# Nanobody substitutions against a Flavobacterium DUF4907 domain-containing protein

Target, the DUF4907 domain-containing protein: MTTKINNYYRCIKLYSTIAVLLLLTSSCNTKQTNAPQSTVYRAGSGFGYSISIKGKLLIKQDFIPGIEGNTAFCDSLDAVKVSNCVIDKIKHKQMPGITQQDLDSLKIKTKC

Starting nanobody (both chains are numbered sequentially): EVQLVESGGGLVQAGGSLRLSCVASGITIDDGLLAWYRQPPGNERDWVATILDELTMYADSVKGRFTVSRDNAKNTLYLQMNSLEPEDTATYYCWDYLNQIWGQGTLVTVSS

Predicted starting complex, target first:
Amino acid sequence: MTTKINNYYRCIKLYSTIAVLLLLTSSCNTKQTNAPQSTVYRAGSGFGYSISIKGKLLIKQDFIPGIEGNTAFCDSLDAVKVSNCVIDKIKHKQMPGITQQDLDSLKIKTKC
Amino acid sequence: EVQLVESGGGLVQAGGSLRLSCVASGITIDDGLLAWYRQPPGNERDWVATILDELTMYADSVKGRFTVSRDNAKNTLYLQMNSLEPEDTATYYCWDYLNQIWGQGTLVTVSS
């Protein structure tokens, strides 16, 4: 003799409460920030960075600034350090450029 | 094809005023990061001013005398130079940080 099990009401109740909870979490705004934002990306065999404000691209830097030649950053950490230095200069109303002295102070690798 | 073309340079007496223009073609400079540089005879190119949206930044040597602005409708960057001094004698260049391009320059000569 086979035994029947009748439990489908429990499953409906559980899925219903989970679905309602998910609907209560609404996505927030698409508010643009006024602060400069940097993004690091692959550039050729190395890395570069970009800087944007309010979603508008302002700087696209594929190569290490402040030196001769077209050499990308050796690793993403160096690109982060330099991009943050540029952002800091913008925030303090300073020339948004990188000198050899800046690269030396940040210990940026220029030979990969 | 992307170009920056400076104009408005010339000979002016000390204490005089001059307005330089930099017309962009092949790109839109609206809300971009743009600068003026100058190269005195026999010297390196020096930063003068930068504009980013409504934010303006100036070298100490020109603060209070020079004003950078832009007209998005004309795709043109301006440098208003007042109270000119012989030390302001230079070839003036505009610079676009995003595309990393220079204009050809316009010569300003300030006579004593």

Every structure and binding change here is a computed prediction, not a measurement.

## Round 1: aspartate 31 to asparagine, leucine 98 to glutamine

With these substitutions, the nanobody scores below the starting design, our initial reference. Originally, Asp31 in CDR1 rests against target Lys56, while Leu98 in CDR3 lies along target Leu57, Leu58 and Ile59 and forms a backbone hydrogen bond with Leu58. The variant has no reliable pose. Polar glutamine may suit that hydrophobic stretch poorly, but either substitution could be responsible.

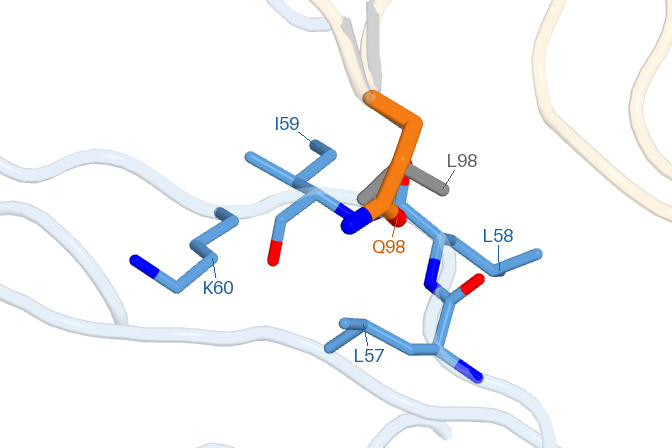
Leucine 98 to glutamine, overlaid on the earlier pose beside target Leu57 to Lys60, with the old side chain gray, the new one orange and target residues blue. Only one of the repeated predictions is pictured each time, with dashes for its possible hydrogen bonds; the discussion ignores those that don't recur across predictions.

## Round 2: methionine 57 to glutamine

Predicted affinity is lower. Met57 in CDR2 leans on target Lys93, and with glutamine the complex cannot be placed confidently. The two side chains are similar in length, so the likely loss is nonpolar contact with the lysine's hydrocarbon stem.

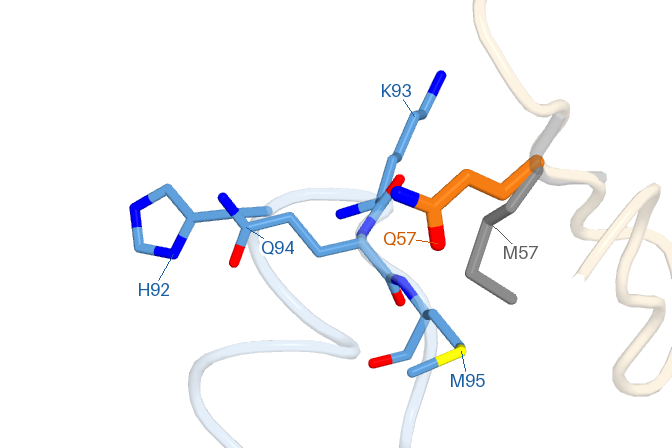
Methionine 57 to glutamine, overlaid on the earlier pose near target Lys93 and Met95.

## Round 3: leucine 52 to threonine, glutamine 100 to aspartate

This pair scores below the reference. Leu52 in CDR2 sits against target Ile53 and Leu58, and Gln100 in CDR3 hydrogen-bonds to target Gln61. The new pose is uncertain. A hydroxyl among hydrophobic residues could be costly, as could a shorter side chain at 100.

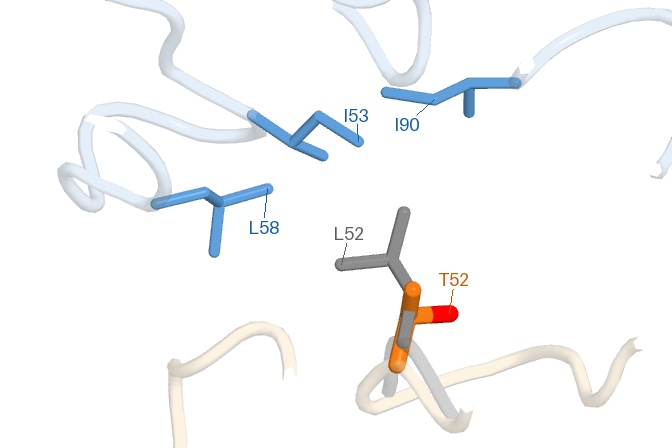
Leucine 52 to threonine, overlaid on the earlier pose near target Ile53, Leu58 and Ile90.

## Round 4: tyrosine 58 to aspartate, leucine 98 to glutamine

Again, predicted affinity is lower, and no dependable pose emerges. The nanobody's Tyr58, in CDR2, has no consistent target contact to lose. That casts suspicion on replacing Leu98, although removing the tyrosine could disturb the nanobody itself.

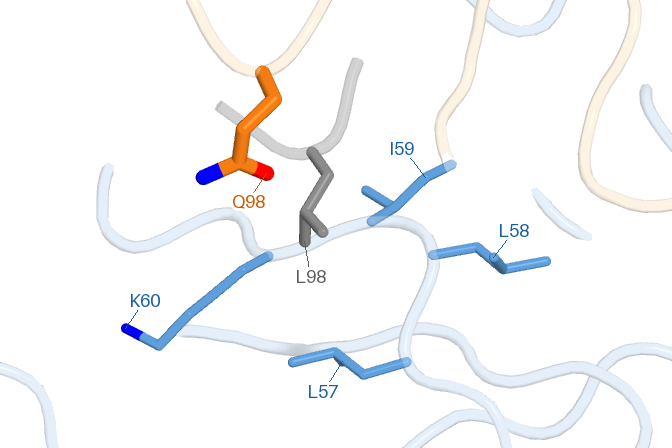
Leucine 98 to glutamine beside target Leu57, Leu58, Ile59 and Lys60.

## Round 5: aspartate 31 to methionine, leucine 33 to isoleucine

The variant scores below the reference. These CDR1 positions normally meet target Lys56 and Ile59, respectively, but their replacements have no trustworthy placement. Isoleucine branches closer to the backbone than leucine and may fit less well, though the effect at 31 cannot be separated out.

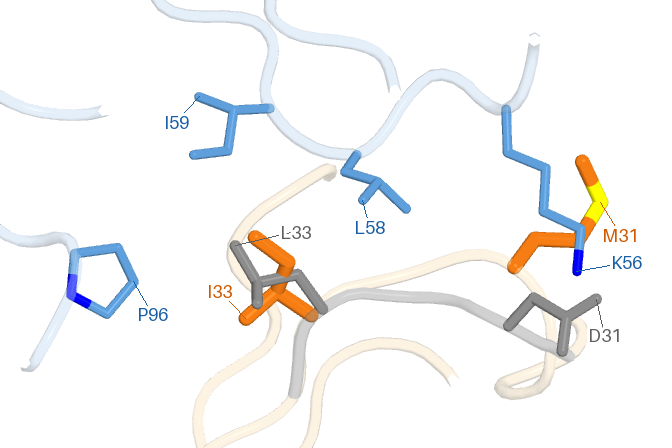
Aspartate 31 to methionine and leucine 33 to isoleucine, near target Lys56, Leu58, Ile59 and Pro96.

## Round 6: isoleucine 29 to valine

Predicted affinity is essentially unchanged. Neither side chain at this CDR1 position makes lasting contact with the target. Elsewhere, Leu33 picks up target Leu58 and Gln100 loses its hydrogen bond to target Gln61. The starting design remains the reference.

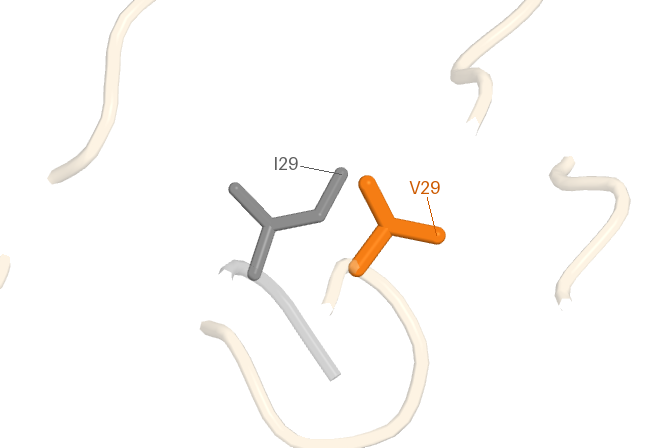
Isoleucine 29 to valine, with no target residue close enough to draw.

## Round 7: leucine 98 to isoleucine

Even this conservative substitution scores below the reference. Leucine's fit along target Leu57 to Ile59 gives way to an unresolved pose. Isoleucine is just as large and hydrophobic, so shape probably matters, perhaps for maintaining the backbone hydrogen bond to target Leu58.

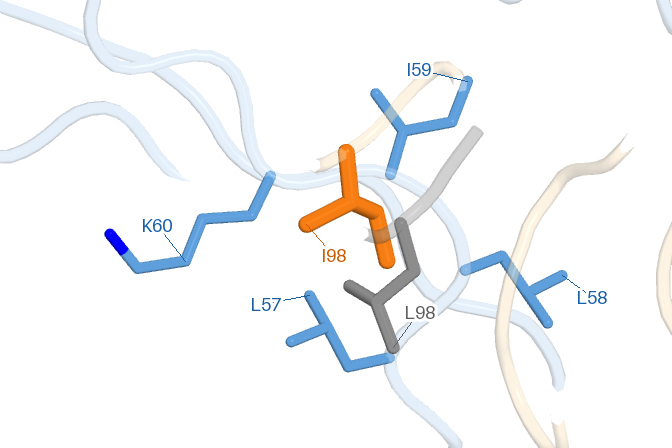
Leucine 98 to isoleucine alongside target Leu57 to Lys60.

## Round 8: glycine 32 to histidine, leucine 52 to valine

Predicted affinity is higher, and both substitutions enter the reference. His32 in CDR1 only grazes target Leu58, as glycine did, and Val52 keeps leucine's contacts with target Ile53 and Leu58. Asp30 gains a salt bridge to target Lys56, while the bond from Gln100 to target Gln61 disappears. Replacing flexible glycine might steady CDR1, or the smaller valine might seat better; neither is tested alone.

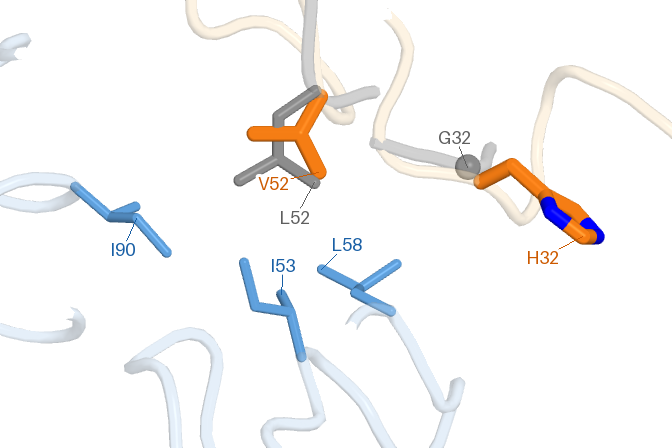
Glycine 32 to histidine and leucine 52 to valine, near target Ile53, Leu58 and Ile90.

## Round 9: aspartate 53 to arginine, leucine 98 to aspartate

This combination scores far below the new reference. Asp53 in CDR2 forms a salt bridge with target Lys54, and Leu98 covers target Leu57 and Leu58. The variant has no credible pose. Both substitutions look unfavorable: arginine would face a like charge, and aspartate would bring charge to a hydrophobic contact.

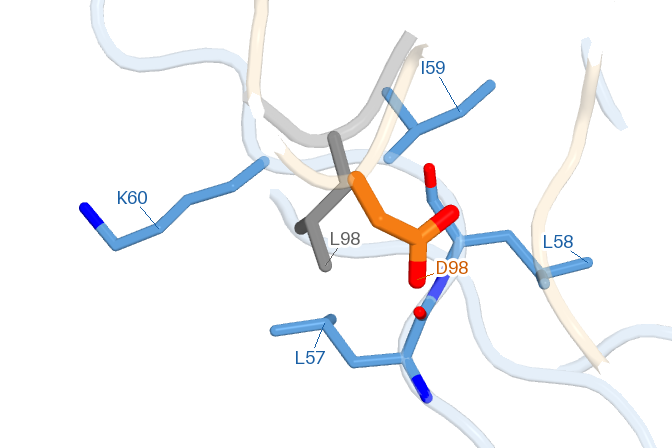
Leucine 98 to aspartate, overlaid on the earlier pose beside target Leu57 to Lys60.

## Round 10: leucine 98 to tyrosine

On its own, tyrosine gives much lower predicted affinity. Leucine's packing and backbone bond with target Leu58 have no clear counterpart, since the pose becomes unreliable. The ring may be too bulky for a site where the two backbones approach closely.

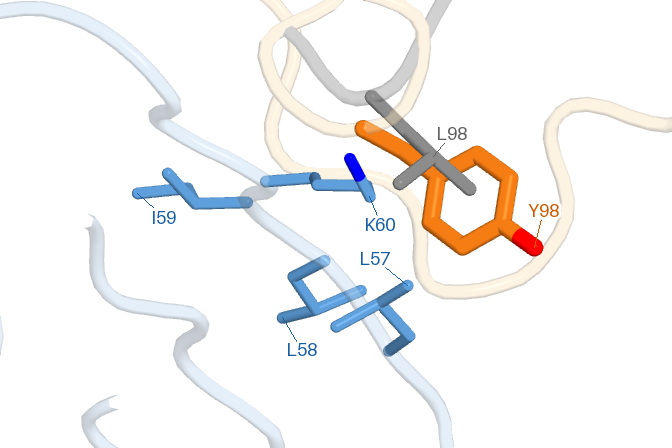
Leucine 98 to tyrosine next to target Leu57 to Lys60.

## Round 11: aspartate 31 to phenylalanine

The variant scores level with the reference and is not kept. Phe31 still lies against target Lys56, but the salt bridges from Asp31 and Asp30 to that lysine are gone. Ring packing may compensate, or these charge pairs may contribute little.

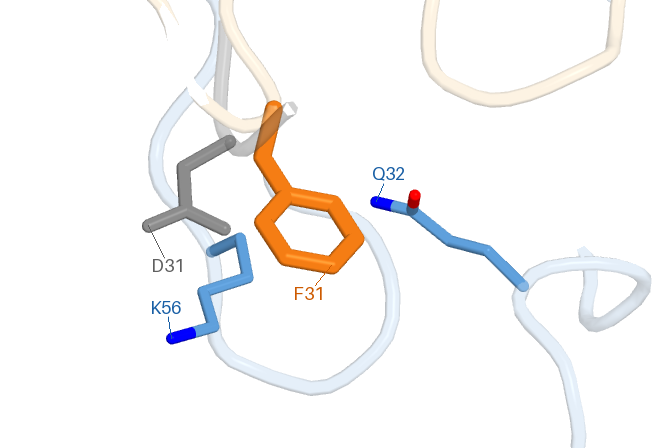
Aspartate 31 to phenylalanine near target Gln32 and Lys56.

## Round 12: valine 52 to isoleucine, leucine 55 to tryptophan

Predicted affinity is much lower. In the reference, Val52 meets target Ile53 and Leu58, and Leu55, also in CDR2, meets target Lys93. The variant cannot be positioned with confidence. Since position 52 has already accommodated leucine, the large tryptophan is the likelier problem, though isoleucine's shape could contribute.

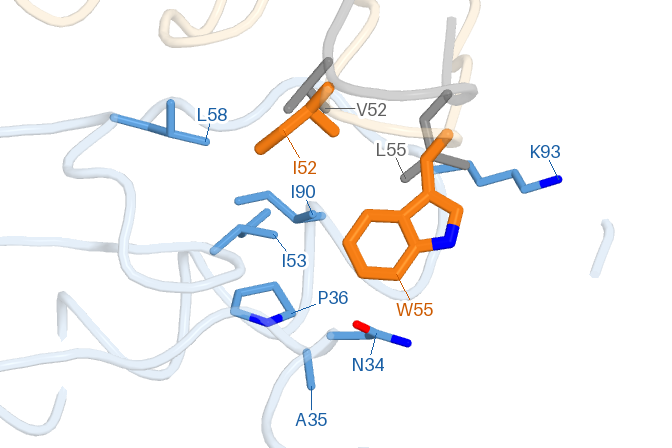
Valine 52 to isoleucine and leucine 55 to tryptophan, near target Ile53, Leu58, Ile90 and Lys93.

## Round 13: glutamine 100 to lysine

Lysine scores above the reference and is carried forward. Gln100 by now only brushes target Lys60 and Gln61, whereas Lys100 hydrogen-bonds to the backbone of target Lys60. Its long, flexible side chain plausibly brings a donor within reach of a backbone carbonyl, despite the target lysine's like charge.

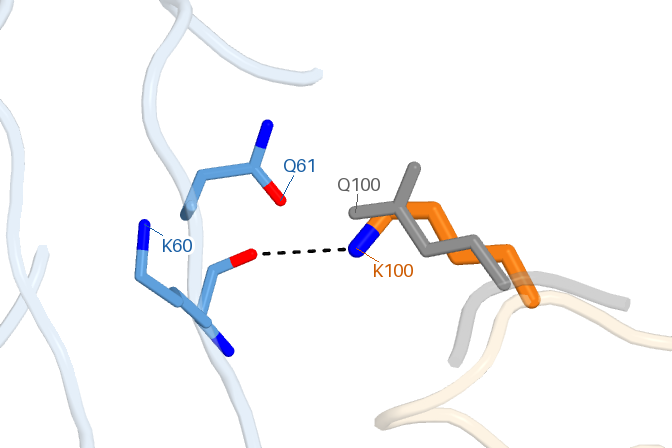
Glutamine 100 to lysine beside target Lys60 and Gln61.

## Round 14: leucine 33 to valine, threonine 56 to tyrosine

Together, these score far below the reference. Leu33 reaches target Leu58, Ile59 and Pro96, but Val33 retains only Leu58. Tyr56 in CDR2, like threonine before it, hardly engages target Lys93. Asp53 gains contact with target Ile53, yet Val52 loses target Ile53 and Leu58, and Leu98 loses its backbone hydrogen bond. Shortening residue 33 may loosen the whole patch, although tyrosine could share the blame.

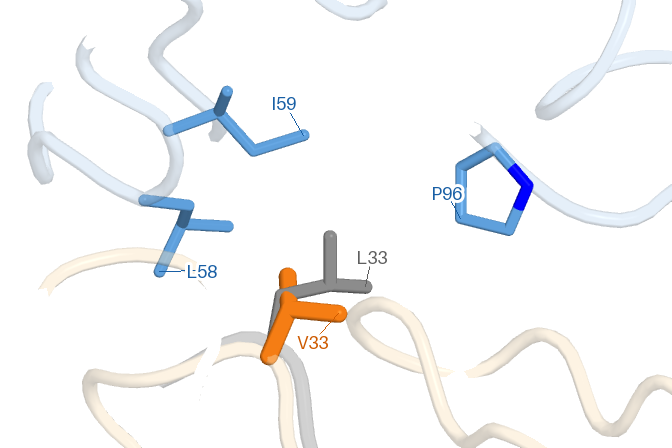
Leucine 33 to valine near target Leu58, Ile59 and Pro96.

## Round 15: leucine 33 to methionine

Predicted affinity is much higher, making this the reference. Met33 keeps leucine's contacts with target Leu58, Ile59 and Pro96 and extends to Ile90 on a target helix. Framework Trp47 and Met57 now also touch target Pro96, and Asp53 takes over from Val52 against target Ile53. A longer, unbranched side chain appears to fill this hydrophobic site better, consistent with the lower-scoring isoleucine and valine variants.

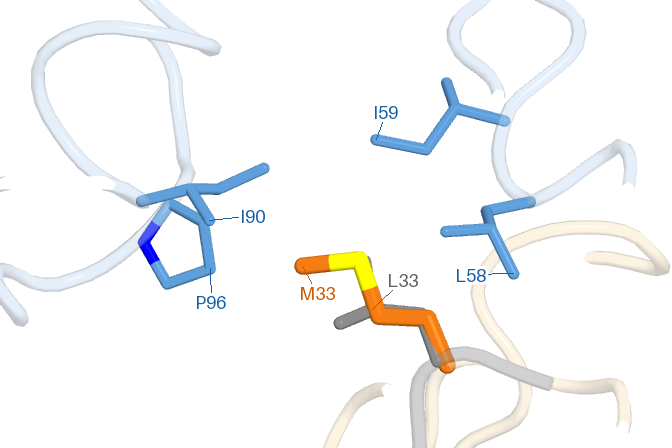
Leucine 33 to methionine among target Leu58, Ile59, Ile90 and Pro96.

## Round 16: aspartate 31 to arginine, leucine 98 to phenylalanine

The pair scores far below the reference. Asp31 had paired with target Lys56, and Leu98 had run along target Leu57 to Lys60; now no convincing pose is found. Arginine may repel the lysine, and phenylalanine may crowd the strand, as suspected for tyrosine.

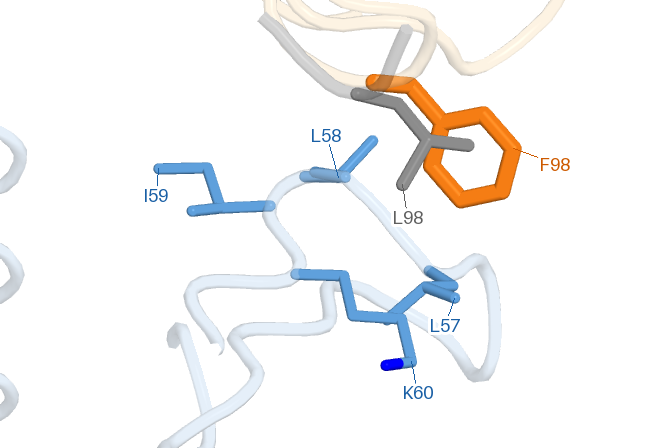
Leucine 98 to phenylalanine, overlaid on the earlier pose beside target Leu57 to Lys60.

## Round 17: aspartate 53 to glycine, tyrosine 97 to alanine

These substitutions leave predicted affinity much lower and the pose in doubt. Glycine cannot reproduce Asp53's salt bridge to target Lys54 or its packing against target Ile53. Alanine removes the CDR3 ring that rests on target Pro96. Either loss could explain the drop.

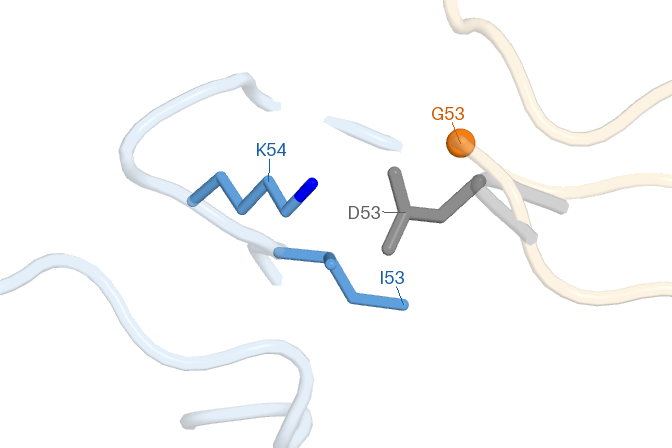
Aspartate 53 to glycine near target Ile53 and Lys54.

## What the predictions favor

The best design comes from round 15 and carries His32, Met33, Val52 and Lys100. It scores far above the starting nanobody and has a confidently modelled interface.

Its sequence: EVQLVESGGGLVQAGGSLRLSCVASGITIDDHMLAWYRQPPGNERDWVATIVDELTMYADSVKGRFTVSRDNAKNTLYLQMNSLEPEDTATYYCWDYLNKIWGQGTLVTVSS

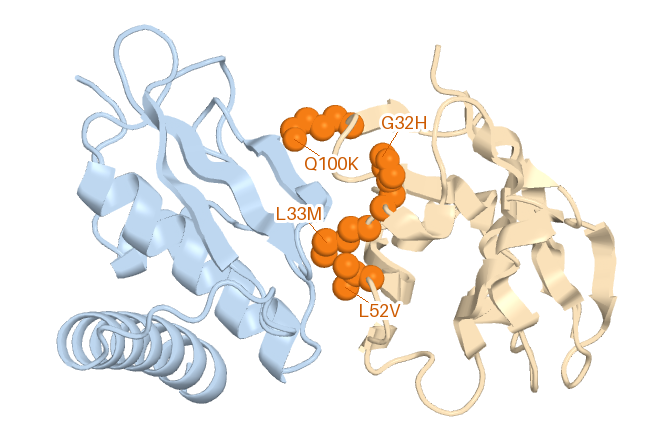
The final complex, with the target pale blue, the nanobody pale orange and side chains that differ from the start as orange spheres.

The predictions favor close nonpolar packing on the target's Leu57 to Ile59 strand and nearby Ile90 and Pro96. Nanobody position 33 does best with long, flexible methionine. Position 98 prefers leucine, which packs along the strand and bonds to its backbone; every variant replacing it scores lower, including isoleucine and tyrosine alone. Valine suits position 52, though its benefit cannot be separated from that of His32.

Around this core, the modelled interface favors keeping Met57 against target Lys93 and Pro96, and a long hydrogen-bond donor, lysine, at 100. Trp47, Thr50 and Tyr97 also cover target Pro96, and Asp53 complements target Lys54, but none is tested alone. Position 31 accepts either aspartate or phenylalanine against target Lys56.

The clearest things to avoid are replacing Leu98 and making position 57 polar. Paired substitutions also argue, less firmly, against isoleucine or valine at 33, tryptophan at 55, trimming Asp53 and Tyr97, and arginine facing target Lys54 or Lys56.